The target is a hypervirulence associated protein TUDOR domain-containing protein from Sphingobium, and the sequence shown may be a single domain of it. The site consists mostly of strands with adjoining loops, and it mixes hydrophobic and charged side chains.

Target: MPDRLHKGMRVRWNWGQGVGRGRIAACFDHQVEYRIEGMQVRRNGSRQNPACLVITDTGSEVLKLWSELSAS

Starting nanobody: EVQLQASGGGLVQAGGSLRLSCAASGSSDTILSMAWYRQSPGKERELVAKSWAGGAKYADSVKGRFTISNDAAKNTVDLQMNSLKPEDTAVYYCNAKFLTFYGGRLTDYNVWGQGTQVTVSS

In silico complex, binder last:
Amino acid sequence: MPDRLHKGMRVRWNWGQGVGRGRIAACFDHQVEYRIEGMQVRRNGSRQNPACLVITDTGSEVLKLWSELSAS
Amino acid sequence: EVQLQASGGGLVQAGGSLRLSCAASGSSDTILSMAWYRQSPGKERELVAKSWAGGAKYADSVKGRFTISNDAAKNTVDLQMNSLKPEDTAVYYCNAKFLTFYGGRLTDYNVWGQGTQVTVSS
């Protein structure tokens, strides 16, 4: 297991046949909603599986649970 | 109140350099990105450079000549402008995108600085 998710940590995740990469901007141990590119995105973060806002390498934003991320 | 204070503009001859600086104050919200835009008379405001954690992007017209850098600890963003051309003449504006959390909802908002004039003479 990666040690801890924290602000600034570089992460990757799988999606479709590709891999996303970025850095964590914030993490939340509760449910959060955020409007990303016109779509409302919701993630049920918890202490054991936080919801993390990640800024991708191209400057886009994604909201992912800790369990979906790997240290990169 | 959240404010962005820009400095470093002025008059310079073509081929010269300037360094713009912008500092954000008045908020503890997370800054997602900071950027420089510019606007010449009769034209729309255009992105010059944008910086976020782990990356930056540039307008094609400034690539290789301008470098954006930010200091997250100081909430500042700088634009080093080298090999300046008369077409770089514009009012330059800094911008910061903030993230705030309230009532289970994340909301972003943008704050703009006052413009600083950059004039590049032949």

Residues are numbered sequentially along each chain, not by an antibody scheme. Mutations are always in the binder, and each candidate is compared with its parent, the best design so far. All structures and binding effects described here are predicted by computation, not measured in a laboratory.

## Candidate 1

K97P+F101Y alters CDR3, where K97 forms a salt bridge with target E61 and F101 rests against target H30 and V32. Predicted affinity is much lower. No reliable binding pose emerges. Proline removes the charge and constrains the backbone, a plausible cause, but the tyrosine's part cannot be separated.

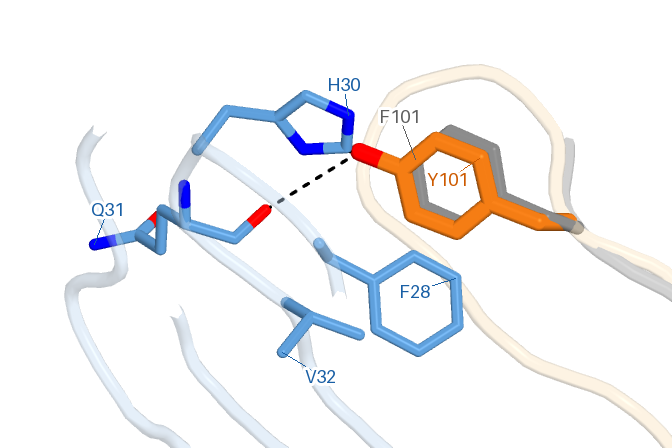
F101Y is shown near target F28, H30 and V32, with the old side chain gray, the new one orange and target residues blue. Here and below, any dashes link polar atoms that lie close in one sampled model; the text counts only contacts that most of the models share.

## Candidate 2

G54E+D108Y replaces a CDR2 glycine that grazes target R23 and a CDR3 aspartate that hydrogen-bonds to target Y34. The pair is computed to be strongly unfavorable. E54 forms salt bridges with target R10 and R23 but sits near the like-charged target D57. Y108 touches target Y34 without the hydrogen bond. Either drawback may outweigh the new bridges.

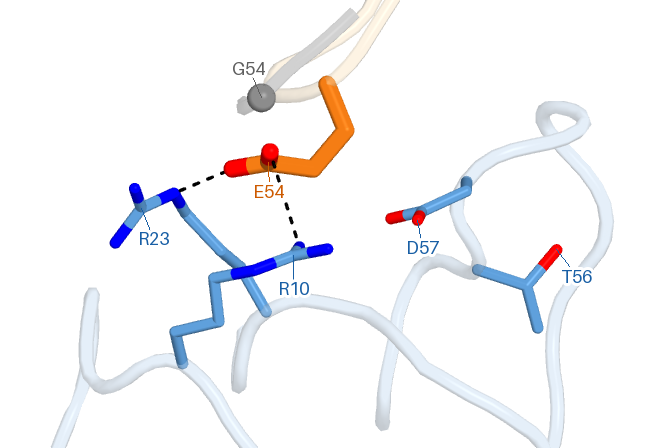
G54E is shown with target R10, R23 and D57.

## Candidate 3

In W52L+G104H, the outgoing CDR2 tryptophan covers target I55 and D57 to G59 and hydrogen-bonds to the target T56 backbone, while G104 in CDR3 pairs backbones with target E33. Predicted binding is far weaker. H104 preserves the pairing, but L52 reaches only target I55, making lost aromatic coverage the likelier cause.

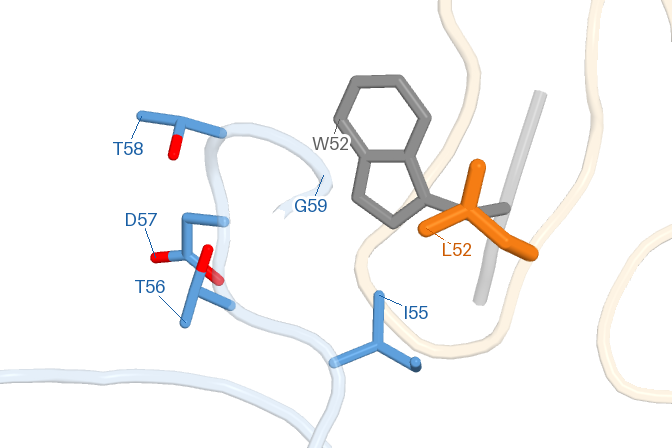
W52L is shown with target I55 through G59.

## Candidate 4

L32N changes a CDR1 leucine that lies against target I55. This is predicted to impair binding severely. The complex has no dependable pose, probably because a polar amide is a poor partner for a hydrophobic isoleucine.

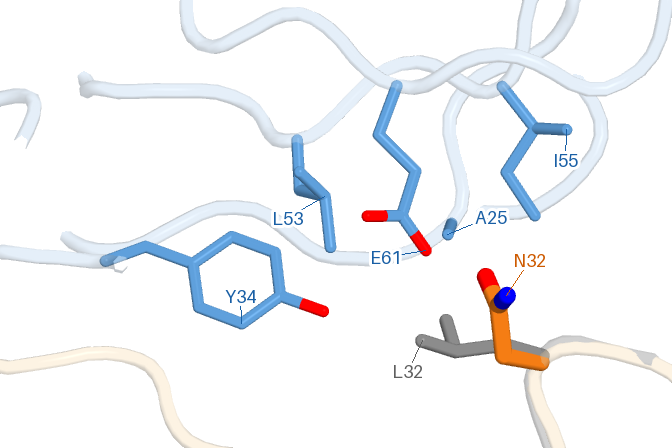
L32N is overlaid on the parent's pose near target Y34, L53 and I55.

## Candidate 5

L32W+F101I replaces the leucine beside target I55 and the phenylalanine beside target H30 and V32. Predicted affinity falls sharply, and the binder cannot be placed with confidence. Tryptophan may be too bulky here, although I101 could also contribute.

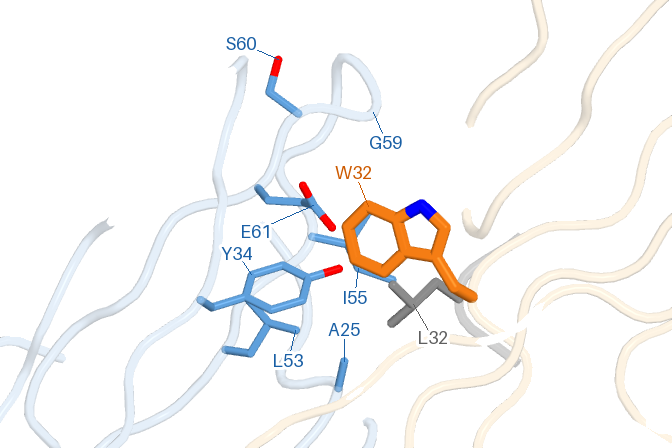
L32W is shown with target Y34, L53 and I55.

## Candidate 6

A53L+L106W enlarges a CDR2 alanine touching target R23 and a CDR3 leucine that contacts target F28, V32 and Y34 and pairs backbones with target E33. Predicted binding is weaker. W106 keeps those contacts and binder L53 adds target G8, but F101 loses target H30 and V32, suggesting that the added bulk displaces it.

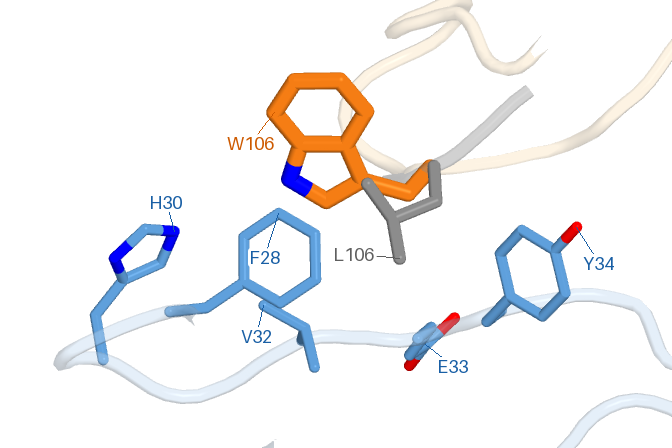
L106W is shown with target F28, V32, E33 and Y34.

## Candidate 7

G55R adds a side chain at a CDR2 position with no stable target contact. The mutation is computed to be unfavorable. R55 forms a salt bridge with target D57 but also approaches target R10, whose positive charge may offset the gain.

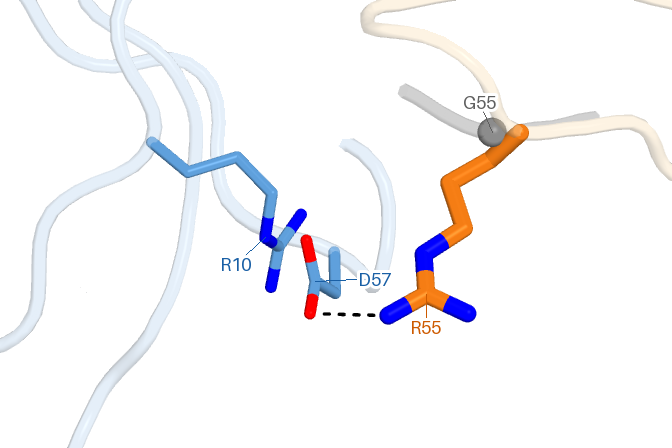
G55R is shown with target R10 and D57.

## Candidate 8

L32Q+D108G changes the leucine on target I55 and the aspartate that hydrogen-bonds to target Y34 while lying near target E61. Predicted affinity is much lower. Q32 still meets target I55, while G108 scarcely reaches target Y34, which now hydrogen-bonds to binder K97. Both a more polar position 32 and the missing aspartate are plausible costs.

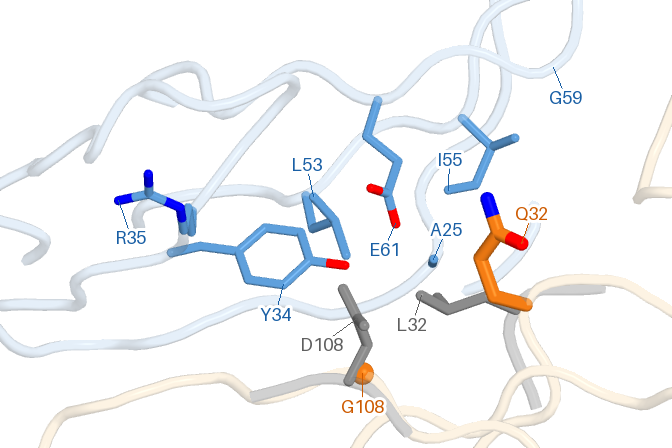
L32Q+D108G is shown with target Y34, I55 and E61.

## Candidate 9

L99M replaces a CDR3 leucine resting against target Y34 and L53. It is predicted to impair binding. Methionine retains only the target L53 contact, so leucine's branched shape probably fits the tyrosine better.

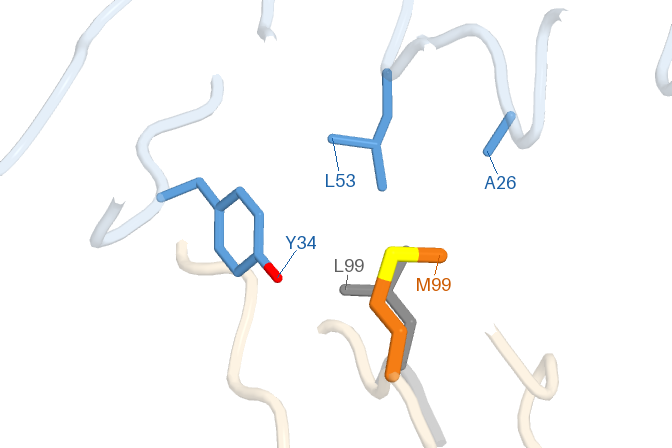
L99M is shown with target A26, Y34 and L53.

## Candidate 10

G104N places an amide on the glycine that pairs backbones with target E33. Predicted affinity is higher, and this candidate becomes the parent. N104 keeps the pairing and adds a hydrogen bond to target Q31, a possible source of the gain. Elsewhere, W52 gains a hydrogen bond to the target D57 backbone, and F101 loses target H30 and V32.

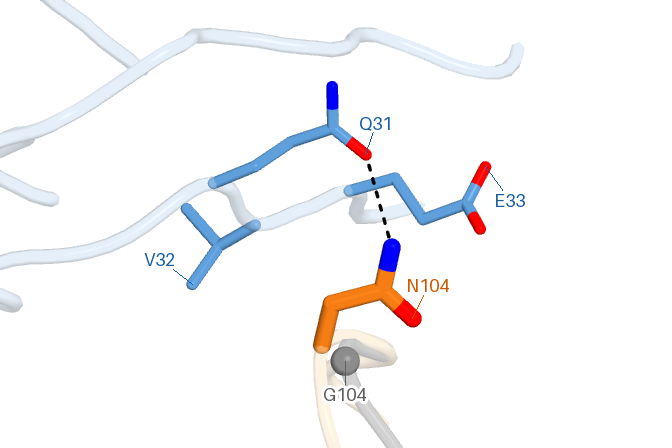
G104N is shown with target Q31, V32 and E33.

## Candidate 11

T30S removes a methyl group from a CDR1 residue that only brushes target K7 and A25. The change is computed to be highly unfavorable. S30 still brushes target K7, and the local contacts do not explain so large an effect. Losses elsewhere, including A53 against target R23, hint at a shifted pose.

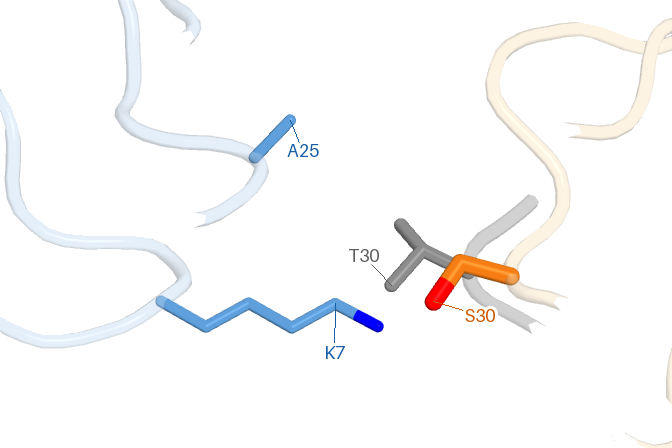
T30S is shown with target K7 and A25.

## Candidate 12

W52Y+F101E replaces the tryptophan spanning target I55 to G59 and the phenylalanine that now touches target F28. Predicted binding is stronger, and both mutations join G104N in the parent. Y52 covers the same surface, trading the backbone hydrogen bond at target T56 for one at target G59. E101 keeps target F28 and hydrogen-bonds to target H30. Either new polar contact could explain the gain.

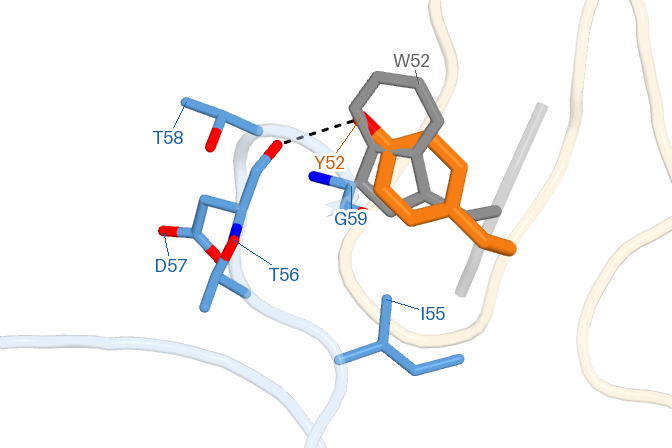
W52Y is shown with target I55 through G59.

## Candidate 13

A53G+G55R removes the methyl group touching target R23 and I55 and again puts arginine at the free position 55. Predicted affinity is essentially unchanged, so the parent stays. The G53 backbone hydrogen-bonds to target R23, and R55 again lies between target D57 and R10. Y52 loses its bond to target G59, so gains and losses may cancel.

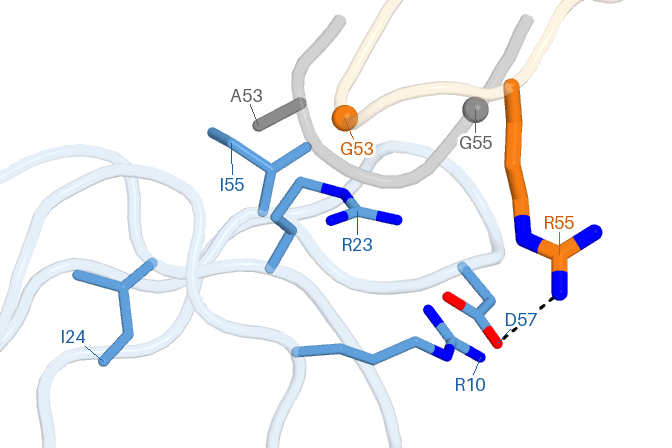
A53G+G55R is shown with target R10, R23, I55 and D57.

## Candidate 14

A53G+N104G trims the alanine beside target R23 and I55 and reverts N104, which in this parent retains only its backbone pairing with target E33. The pair is computed to be about neutral and is not kept. The pairing survives, and G53 hydrogen-bonds to target R23. The asparagine may matter less in this parent, or G53 may compensate.

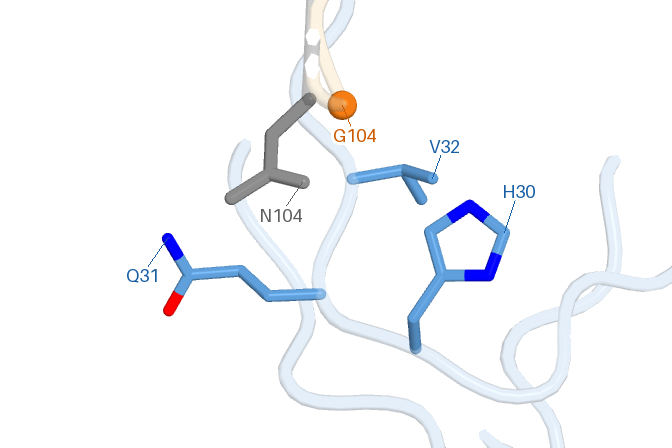
N104G is shown with target H30, Q31 and V32.

## Candidate 15

Y52A+L106N changes the tyrosine over target I55 to G59 and the leucine against target F28 and V32 to Y34. Predicted binding is drastically weaker. No credible pose remains, probably because both loops lose hydrophobic surface, though neither mutation is tested alone.

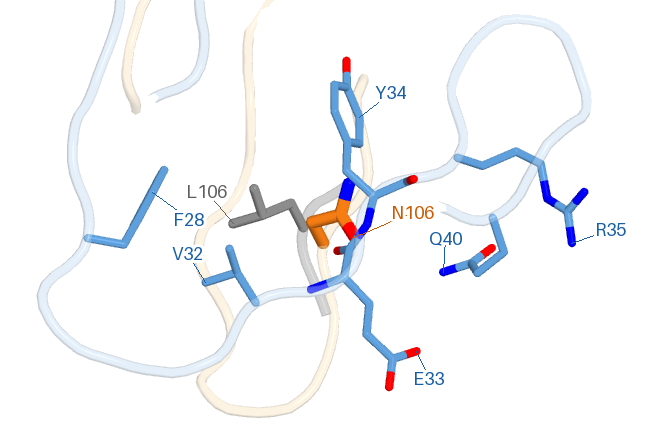
L106N is overlaid on the parent's pose near target F28, V32 and Y34.

## Candidate 16

G54Q+E101D alters the glycine skimming target R23 and I55 to D57, and the glutamate that touches target F28 and hydrogen-bonds to target H30. This is predicted to impair binding greatly. Q54 contacts target R23 and D57, while the shorter D101 loses target H30 and Y52 loses its bond to target G59. Insufficient reach at 101 or crowding at 54 may be responsible.

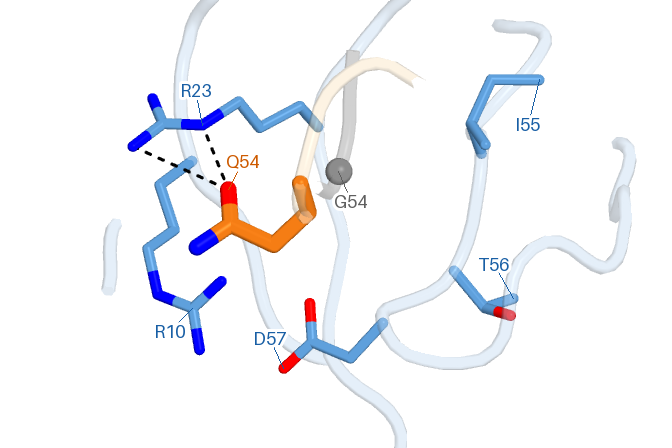
G54Q is shown with target R10, R23 and D57.

## Candidate 17

Y52F+R105K changes the tyrosine that hydrogen-bonds to the target D57 and G59 backbone, and a CDR3 arginine that forms a salt bridge with target E33. Predicted affinity is about the same, and the parent is retained. F52 keeps the packing without the hydrogen bonds, and K105 hardly reaches target E33. The ring apparently matters more than these polar contacts.

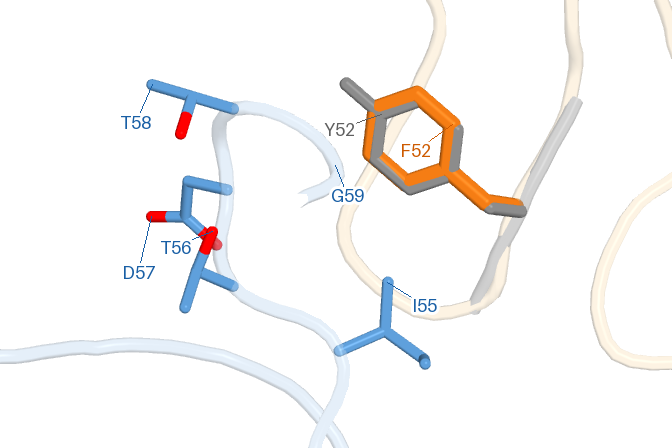
Y52F is shown with target I55 through G59.

## Candidate 18

L99E introduces a charge at the leucine lying against target Y34. The mutation is computed to be very unfavorable. It yields no trustworthy pose, probably because burying a carboxylate in this hydrophobic patch is costly.

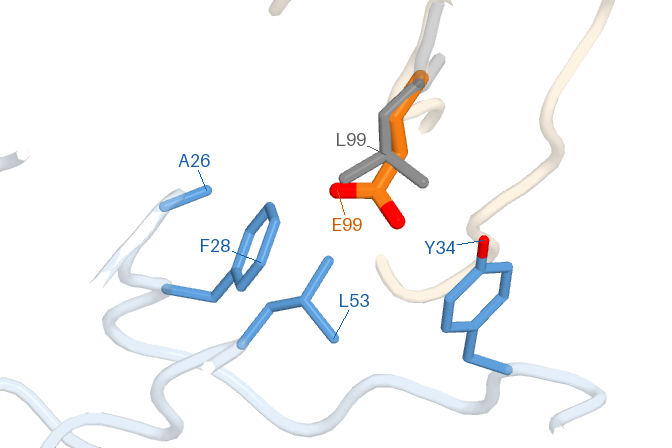
L99E is overlaid on the parent's pose near target F28, Y34 and L53.

## The final design

The best design is candidate 12, which carries W52Y+F101E+G104N. Its predicted binding is much stronger than that of the starting nanobody, and its interface is modelled with confidence.

Final nanobody: EVQLQASGGGLVQAGGSLRLSCAASGSSDTILSMAWYRQSPGKERELVAKSYAGGAKYADSVKGRFTISNDAAKNTVDLQMNSLKPEDTAVYYCNAKFLTEYGNRLTDYNVWGQGTQVTVSS

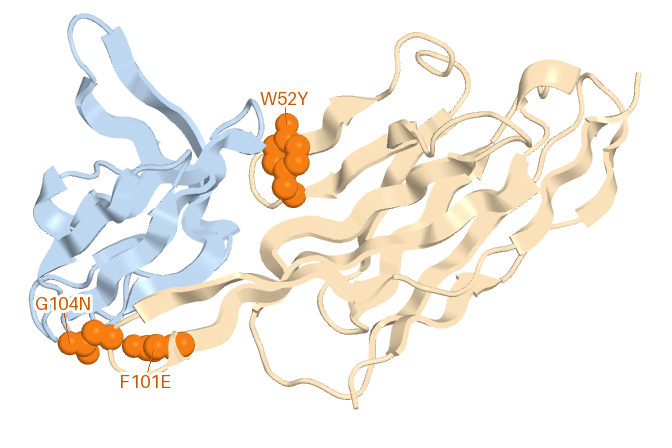
The final complex is shown with the target pale blue, the binder pale orange and the mutated side chains as orange spheres.

## What the target favors

The predictions favor a close hydrophobic fit: leucine at binder position 32 against target L53 and I55, at 99 against target Y34, and at 106 against target F28, V32 and Y34. Position 52 appears to need an aromatic ring over target I55 to G59.

Around this core, the favored design pairs the backbones of N104 and L106 with target E33, and sets K97 against target E61 and D108 against target Y34. Glutamate at 101 reaches target H30. Support for these polar residues is less direct, since it comes mostly from paired mutations.

The predictions argue against polar or charged residues at 32 and 99, and against even conservative changes such as L99M and T30S. Extra bulk at 32, 54 or 106 appears only in candidates computed to be unfavorable. Added charges at 54 and 55 bring no predicted benefit, probably because target R10 and D57 place a like charge beside any new salt bridge.